The target is a peptidase, or possibly one domain of it, with this sequence: MNDTKTPGRTPDEQPANGQVETRDWHPDEQPGDSPDAVDGESAHFTPDEADAIQLYIDQLKVLLGLERWDVFLSATPSDEGTNASVHPVYGRHVVPIAVNKDWWSYSPRVQRNTLVHELLHVVHNRQTEVIRTTAQTKAVWTTFERETELMVDHLAGVLDVYMPWPIKPDDVALMRSMKTGPFAEESE

Its binding site is a largely helical surface of nonpolar and charged side chains, bordered by loops. The starting design is a 64-residue minibinder: MNYSGITMEVVAETIRDLERKFGISPAVVEGLSPDQIYLIFTAYRNFGFNRKQLLEVIRILKAR

Backbone model:
Amino acid sequence: MNDTKTPGRTPDEQPANGQVETRDWHPDEQPGDSPDAVDGESAHFTPDEADAIQLYIDQLKVLLGLERWDVFLSATPSDEGTNASVHPVYGRHVVPIAVNKDWWSYSPRVQRNTLVHELLHVVHNRQTEVIRTTAQTKAVWTTFERETELMVDHLAGVLDVYMPWPIKPDDVALMRSMKTGPFAEESE
Amino acid sequence: MNYSGITMEVVAETIRDLERKFGISPAVVEGLSPDQIYLIFTAYRNFGFNRKQLLEVIRILKAR
């Protein structure tokens, strides 16, 4: 699930002041627990690097049947110790994806597998929202989350070998050169 | 080859679109890898490239 994969903050063990058999995990009414798009404060990537990731997300989501989803690269990197994380906005088709600040040190195979894995969480998001709103305890949520990760890991391993290799920053640079150089169509 | 039937279907659709929308014969992209064909798709879908720009990208990719 999304909130628990992203911030360095985990949902605490039971709320010290809440108690209870009420839900110990609440819908996040404070967007600060999700990575929001943050203006250029966390630009660990050049524009070509960020665009390469975004264009590849756009390719993969079409192949995975997610065209109606607005899936975009978060300006905030994923937490240390994770390769990436997804943060679906509850009740909407909007999903920021954060990737590790060291993303471009990963092999293309790791990049592909990681993004397919995260996008499979988006495919599964409706089931996740059902459990998020109905789970009575953190233990129920934690069990669901673990089983979902196992399923998504398995499916990513099956599916990623059928996906194209990631777009590279040099490919974006080539595309930009055609928009601003002697081949710029709109100025001809 | 790492490419699947699903990937090859998207590649085939791209090649058809190049011909139907831009008058670019499938022979022009012959020999390009599926990943290179995806870059061509990105060029026209995401960057709005016209026929001239697509032909130049294809020329550059073939020279690699």

Binder helix 1 lies near target Tyr162, helix 2 reaches target Leu55, Gln59 and Trp165, and helix 3 faces target Leu174, Met175 and Met178. All structures and outcomes here are computed predictions, with nothing measured in an assay. Each trial mutates the parent, meaning the best design so far.

## Trial 1

What does Gln53→Asp do in binder helix 3?

The modelled interaction gets weaker. Gln53 hydrogen-bonds to the backbone of target Met178 and Phe183, whereas the variant cannot be placed reliably. Aspartate is shorter and lacks an amide donor, so it probably cannot keep those bonds.

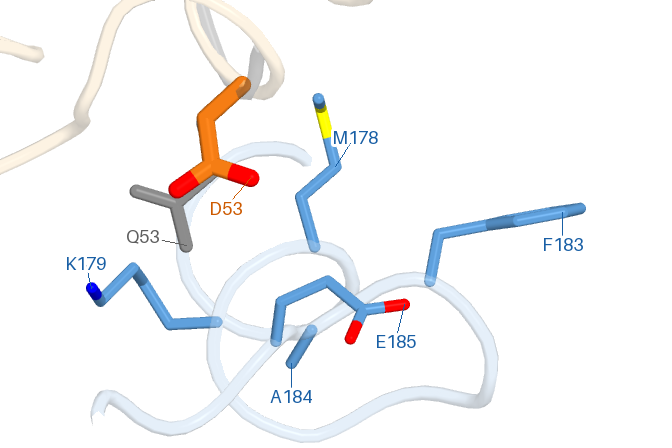
Gln53→Asp near target Met178 and Phe183, with the old side chain gray, the new one orange and target residues blue. Throughout, dashed lines are the polar contacts of just the one model drawn; only those that persist from model to model count as bonds in the text.

## Trial 2

How does Thr42→Phe fare in binder helix 2?

Predicted binding is about the same, so the parent stays. Threonine touches target Leu55, and the ring also reaches Gln59 and Ile167. Packing against target Pro164 and Trp165 is lost elsewhere, perhaps offsetting the gain.

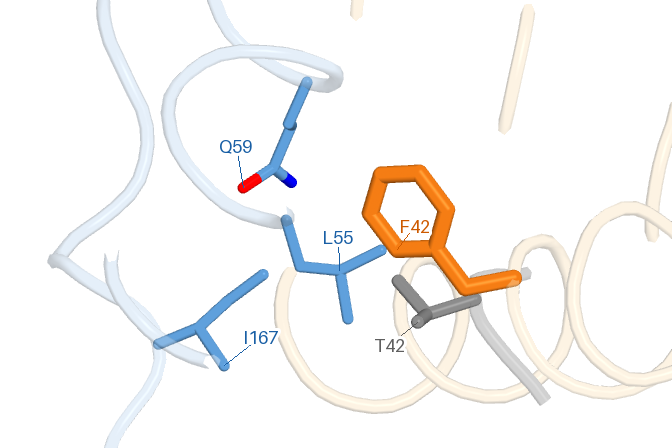
Thr42→Phe beside target Leu55, Gln59 and Ile167.

## Trial 3

What follows from Asp35→Asn, earlier in that helix?

The modelled interaction holds level, and Asp35 stays. Both side chains rest against target Trp165 and hydrogen-bond to its backbone, with asparagine also touching Pro164. The negative charge appears dispensable.

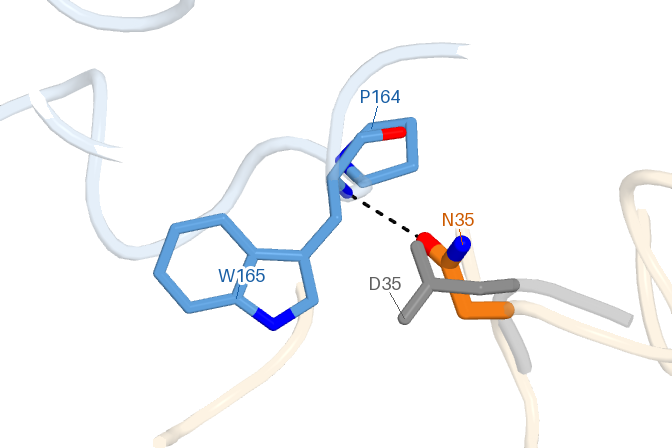
Asp35→Asn beside target Pro164 and Trp165.

## Trial 4

What about Asp35→Trp at the same position?

This weakens the modelled interaction. The binder's placement becomes uncertain, possibly because a bulky ring cannot reproduce aspartate's compact polar contact with the backbone of target Trp165.

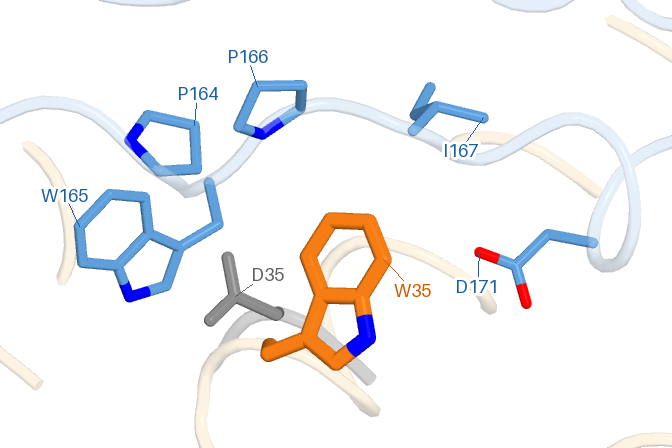
Asp35→Trp near target Pro164, Trp165 and Ile167.

## Trial 5

What happens when Asp35→Met accompanies Glu56→Phe in binder helix 3?

Predicted binding becomes far weaker. In the parent, Asp35 bonds to target Trp165 and Glu56 lies against target Met178 and Phe183. The variant has no dependable arrangement, and neither nonpolar replacement can be blamed alone.

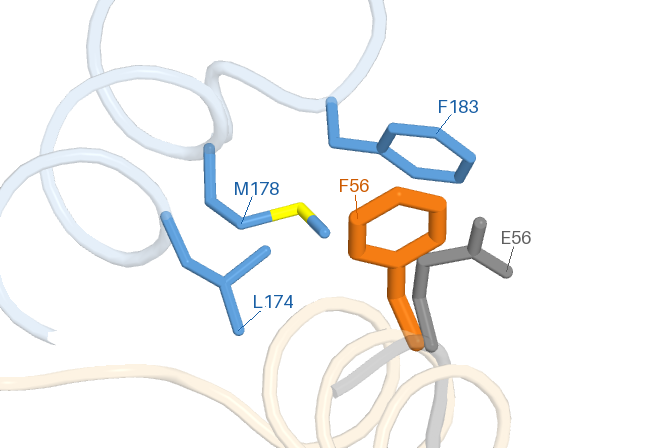
Glu56→Phe laid onto the parent's pose, near target Leu174, Met178 and Phe183.

## Trial 6

How do Phe49→Arg and Asn50→Lys affect the binder loop before helix 3?

Together they weaken the modelled interaction. Phe49 nestles against target Met175, Met178 and Lys179, while Asn50 has no steady partner. The new contacts are uncertain, but losing a ring and adding positive charge near that lysine may both hurt.

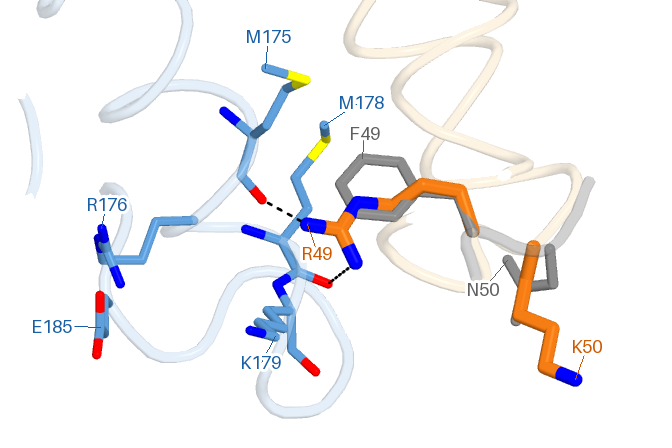
Phe49→Arg and Asn50→Lys near target Met175, Met178 and Lys179.

## Trial 7

What is the effect of Tyr38→Glu in binder helix 2?

A weaker interaction is predicted. Tyrosine leans on target Gln59, Leu63 and Pro164, while the glutamate variant finds no clear fit. A carboxylate probably suits this partly nonpolar patch poorly.

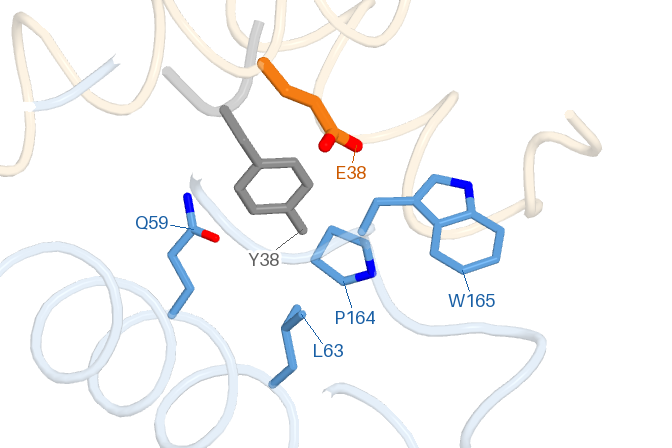
Tyr38→Glu near target Gln59, Leu63 and Pro164.

## Trial 8

How does the binder respond to Thr7→Ile in helix 1 plus Phe49→Tyr in the loop?

Its modelled interaction gets weaker. Isoleucine removes the hydroxyl that bonds to the backbone of target Tyr162, and tyrosine adds one to a ring that sits by the target's methionines. With the new contacts unresolved, the cause stays open.

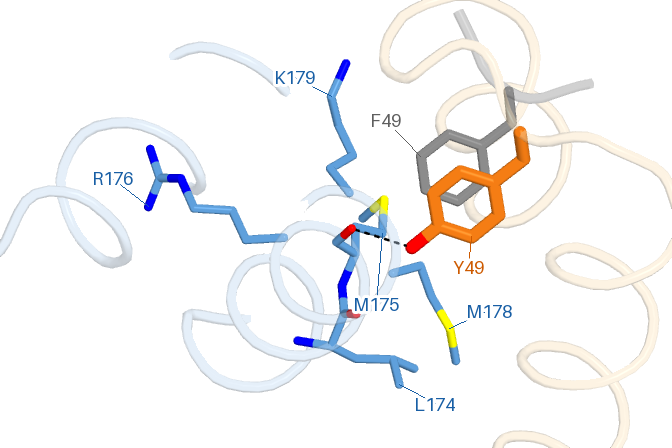
Phe49→Tyr near target Met175, Met178 and Lys179.

## Trial 9

What does Val57→Phe do in binder helix 3?

The modelled interaction gets far stronger, and this variant becomes the parent. Valine touches target Met175 and Met178; phenylalanine keeps both and reaches Leu174, probably filling the hydrophobic patch more fully. Binder Thr42 and Phe47 also gain contact with target Met175 and Arg176, respectively.

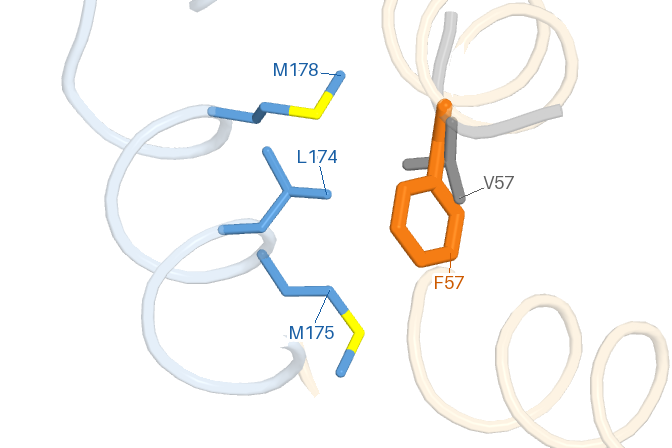
Val57→Phe beside target Leu174, Met175 and Met178.

## Trial 10

What comes of Phe47→Gly at the end of binder helix 2?

Predicted binding weakens sharply, so Phe47 stays. Glycine keeps the backbone hydrogen bond to target Lys179 but loses the ring's packing against Leu55, Met175 and Arg176. The binder shifts, suggesting that the ring anchors it.

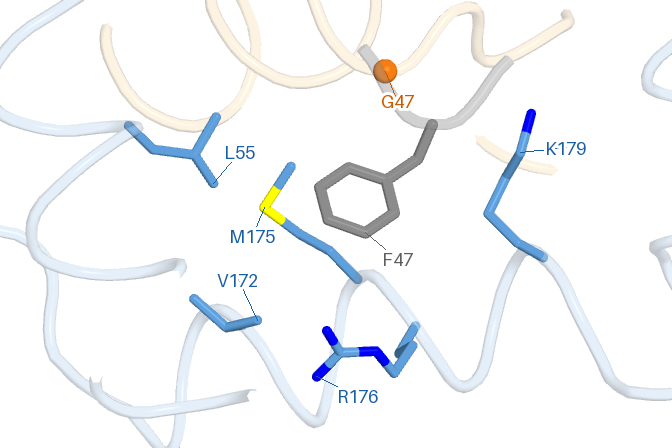
Phe47→Gly near target Leu55, Met175, Arg176 and Lys179.

## Trial 11

How does Tyr38→Leu fare in the same helix?

It strengthens the modelled interaction and is carried forward. In this parent, tyrosine touches only target Gln59, whereas leucine also meets Pro164, so a compact nonpolar group may fit better. Elsewhere, binder Val10 gains contact with target Leu63, and binder Ala43 leaves target Met175.

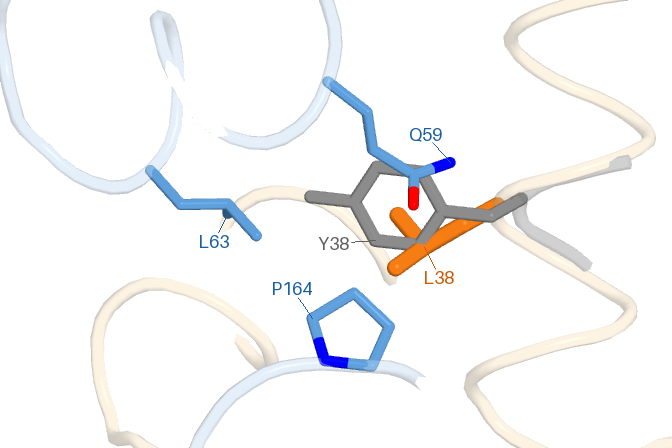
Tyr38→Leu near target Gln59, Leu63 and Pro164.

## Trial 12

What results from Asn46→Lys in binder helix 2 with Ile60→Val in helix 3?

Predicted strength hardly changes, and neither mutation is kept. Lys46 retains target Leu55 and adds a salt bridge to Asp58; Val60 retains target Leu174 and adds Met178. Helix 1 loses contacts with target Tyr162 and Leu63, which may cancel any benefit.

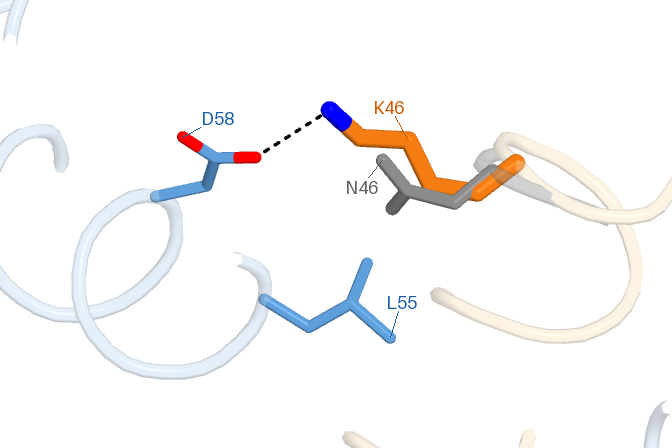
Asn46→Lys beside target Leu55 and Asp58.

## Trial 13

What does Phe57→Tyr do in binder helix 3?

The modelled interaction is about as strong, so Phe57 remains. Either ring covers target Leu174, Met175 and Met178, suggesting that the hydroxyl matters little. A new backbone hydrogen bond from binder Gly48 to target Lys179 brings no evident advantage.

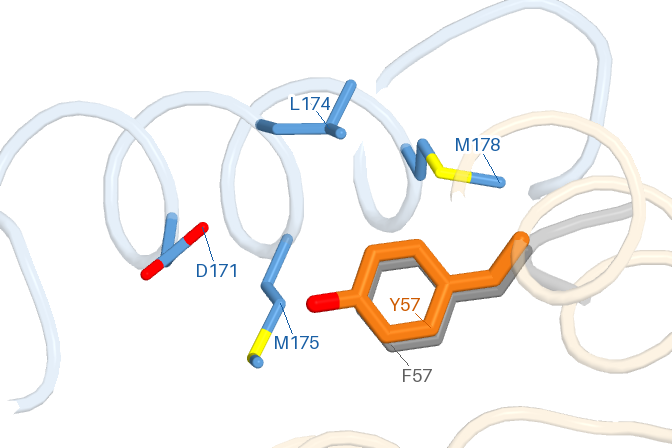
Phe57→Tyr beside target Leu174, Met175 and Met178.

## Trial 14

How do Thr7→Val in binder helix 1 and Phe41→Arg in helix 2 fare together?

The pair gives a stronger modelled interaction, and both enter the parent. Position 7 trades its hydrogen bond to target Tyr162 for nonpolar contact with Leu63. Position 41 has no steady target contact before or after, but an indirect effect is possible, so neither mutation earns sole credit.

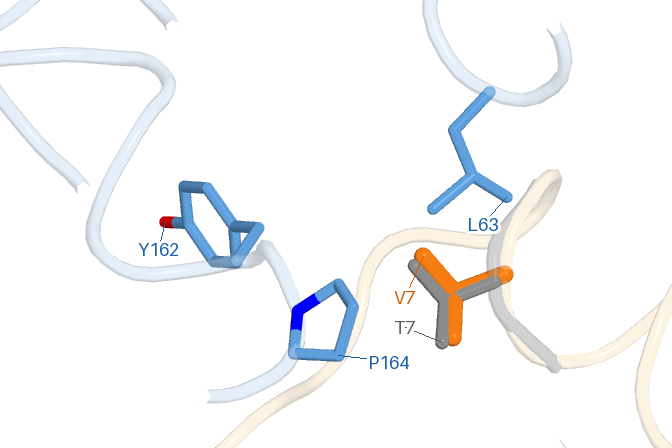
Thr7→Val near target Leu63, Tyr162 and Pro164.

## Trial 15

What follows from Val10→Ile in binder helix 1?

Predicted binding stays much the same, and valine is retained. Valine sits against target Leu63, while the larger isoleucine only grazes Val62 and Leu63. Elsewhere, a contact with target Met175 appears and one with Phe183 disappears.

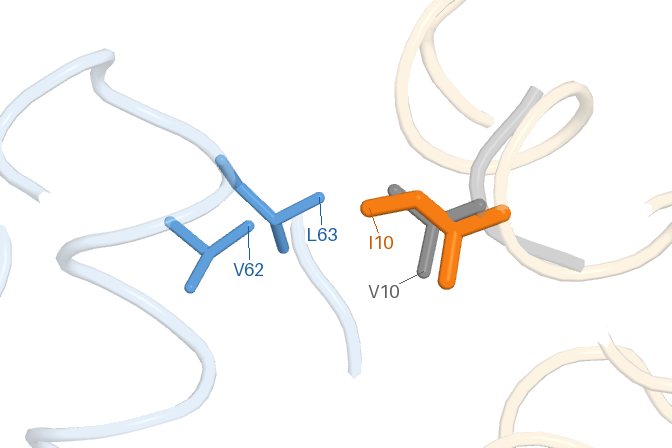
Val10→Ile near target Val62 and Leu63.

## Trial 16

What is the effect of Ile6→Lys in that helix?

The modelled interaction gets stronger, and lysine is kept. Both residues lie against target Leu63, which lysine can do through its hydrocarbon stem. The contacts do not explain the gain.

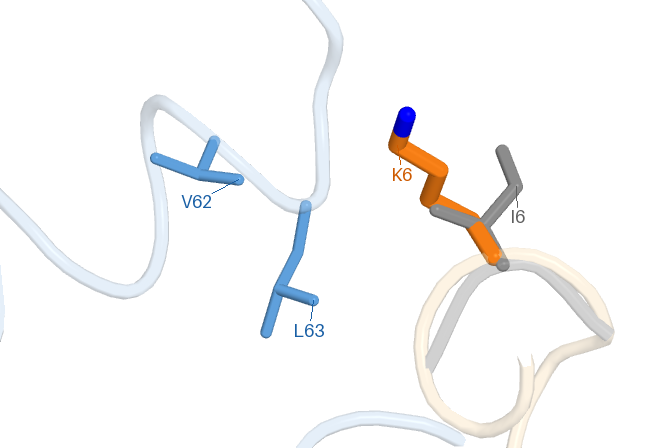
Ile6→Lys near target Val62 and Leu63.

## What the target wants

The best design combines Ile6→Lys, Thr7→Val, Tyr38→Leu, Phe41→Arg and Val57→Phe. Its interface is confidently modelled, with far stronger predicted binding than the start: MNYSGKVMEVVAETIRDLERKFGISPAVVEGLSPDQILLIRTAYRNFGFNRKQLLEFIRILKAR

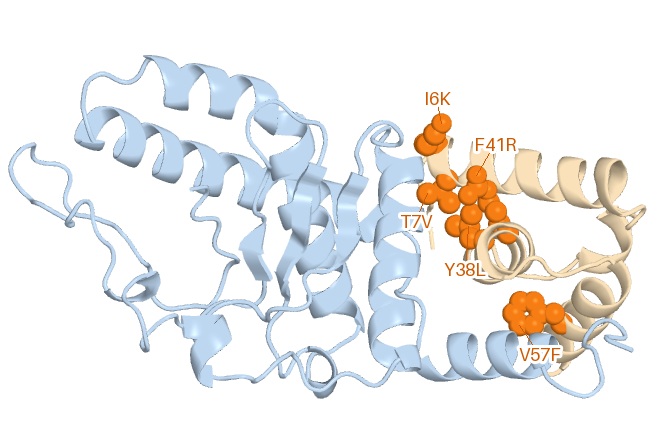
The final complex, with the target pale blue, the binder pale orange and side chains that differ from the start as orange spheres.

The predictions favor aromatic rings around target Met175. Binder position 57 takes phenylalanine or tyrosine, Phe47 bridges to target Leu55, and Phe49 covers target Met178. Near target Gln59 and Pro164, binder position 38 does better with leucine than with tyrosine or glutamate. Binder Lys6, Val7 and Val10 gather around target Leu63.

For the target's loop backbone, the predictions favor polar partners: aspartate or asparagine at binder position 35, and glutamine at 53. They disfavor tryptophan at 35, acidic side chains at 38 or 53, and removing the ring at 47. Extra contacts, even a salt bridge, need not strengthen predicted binding when others are lost.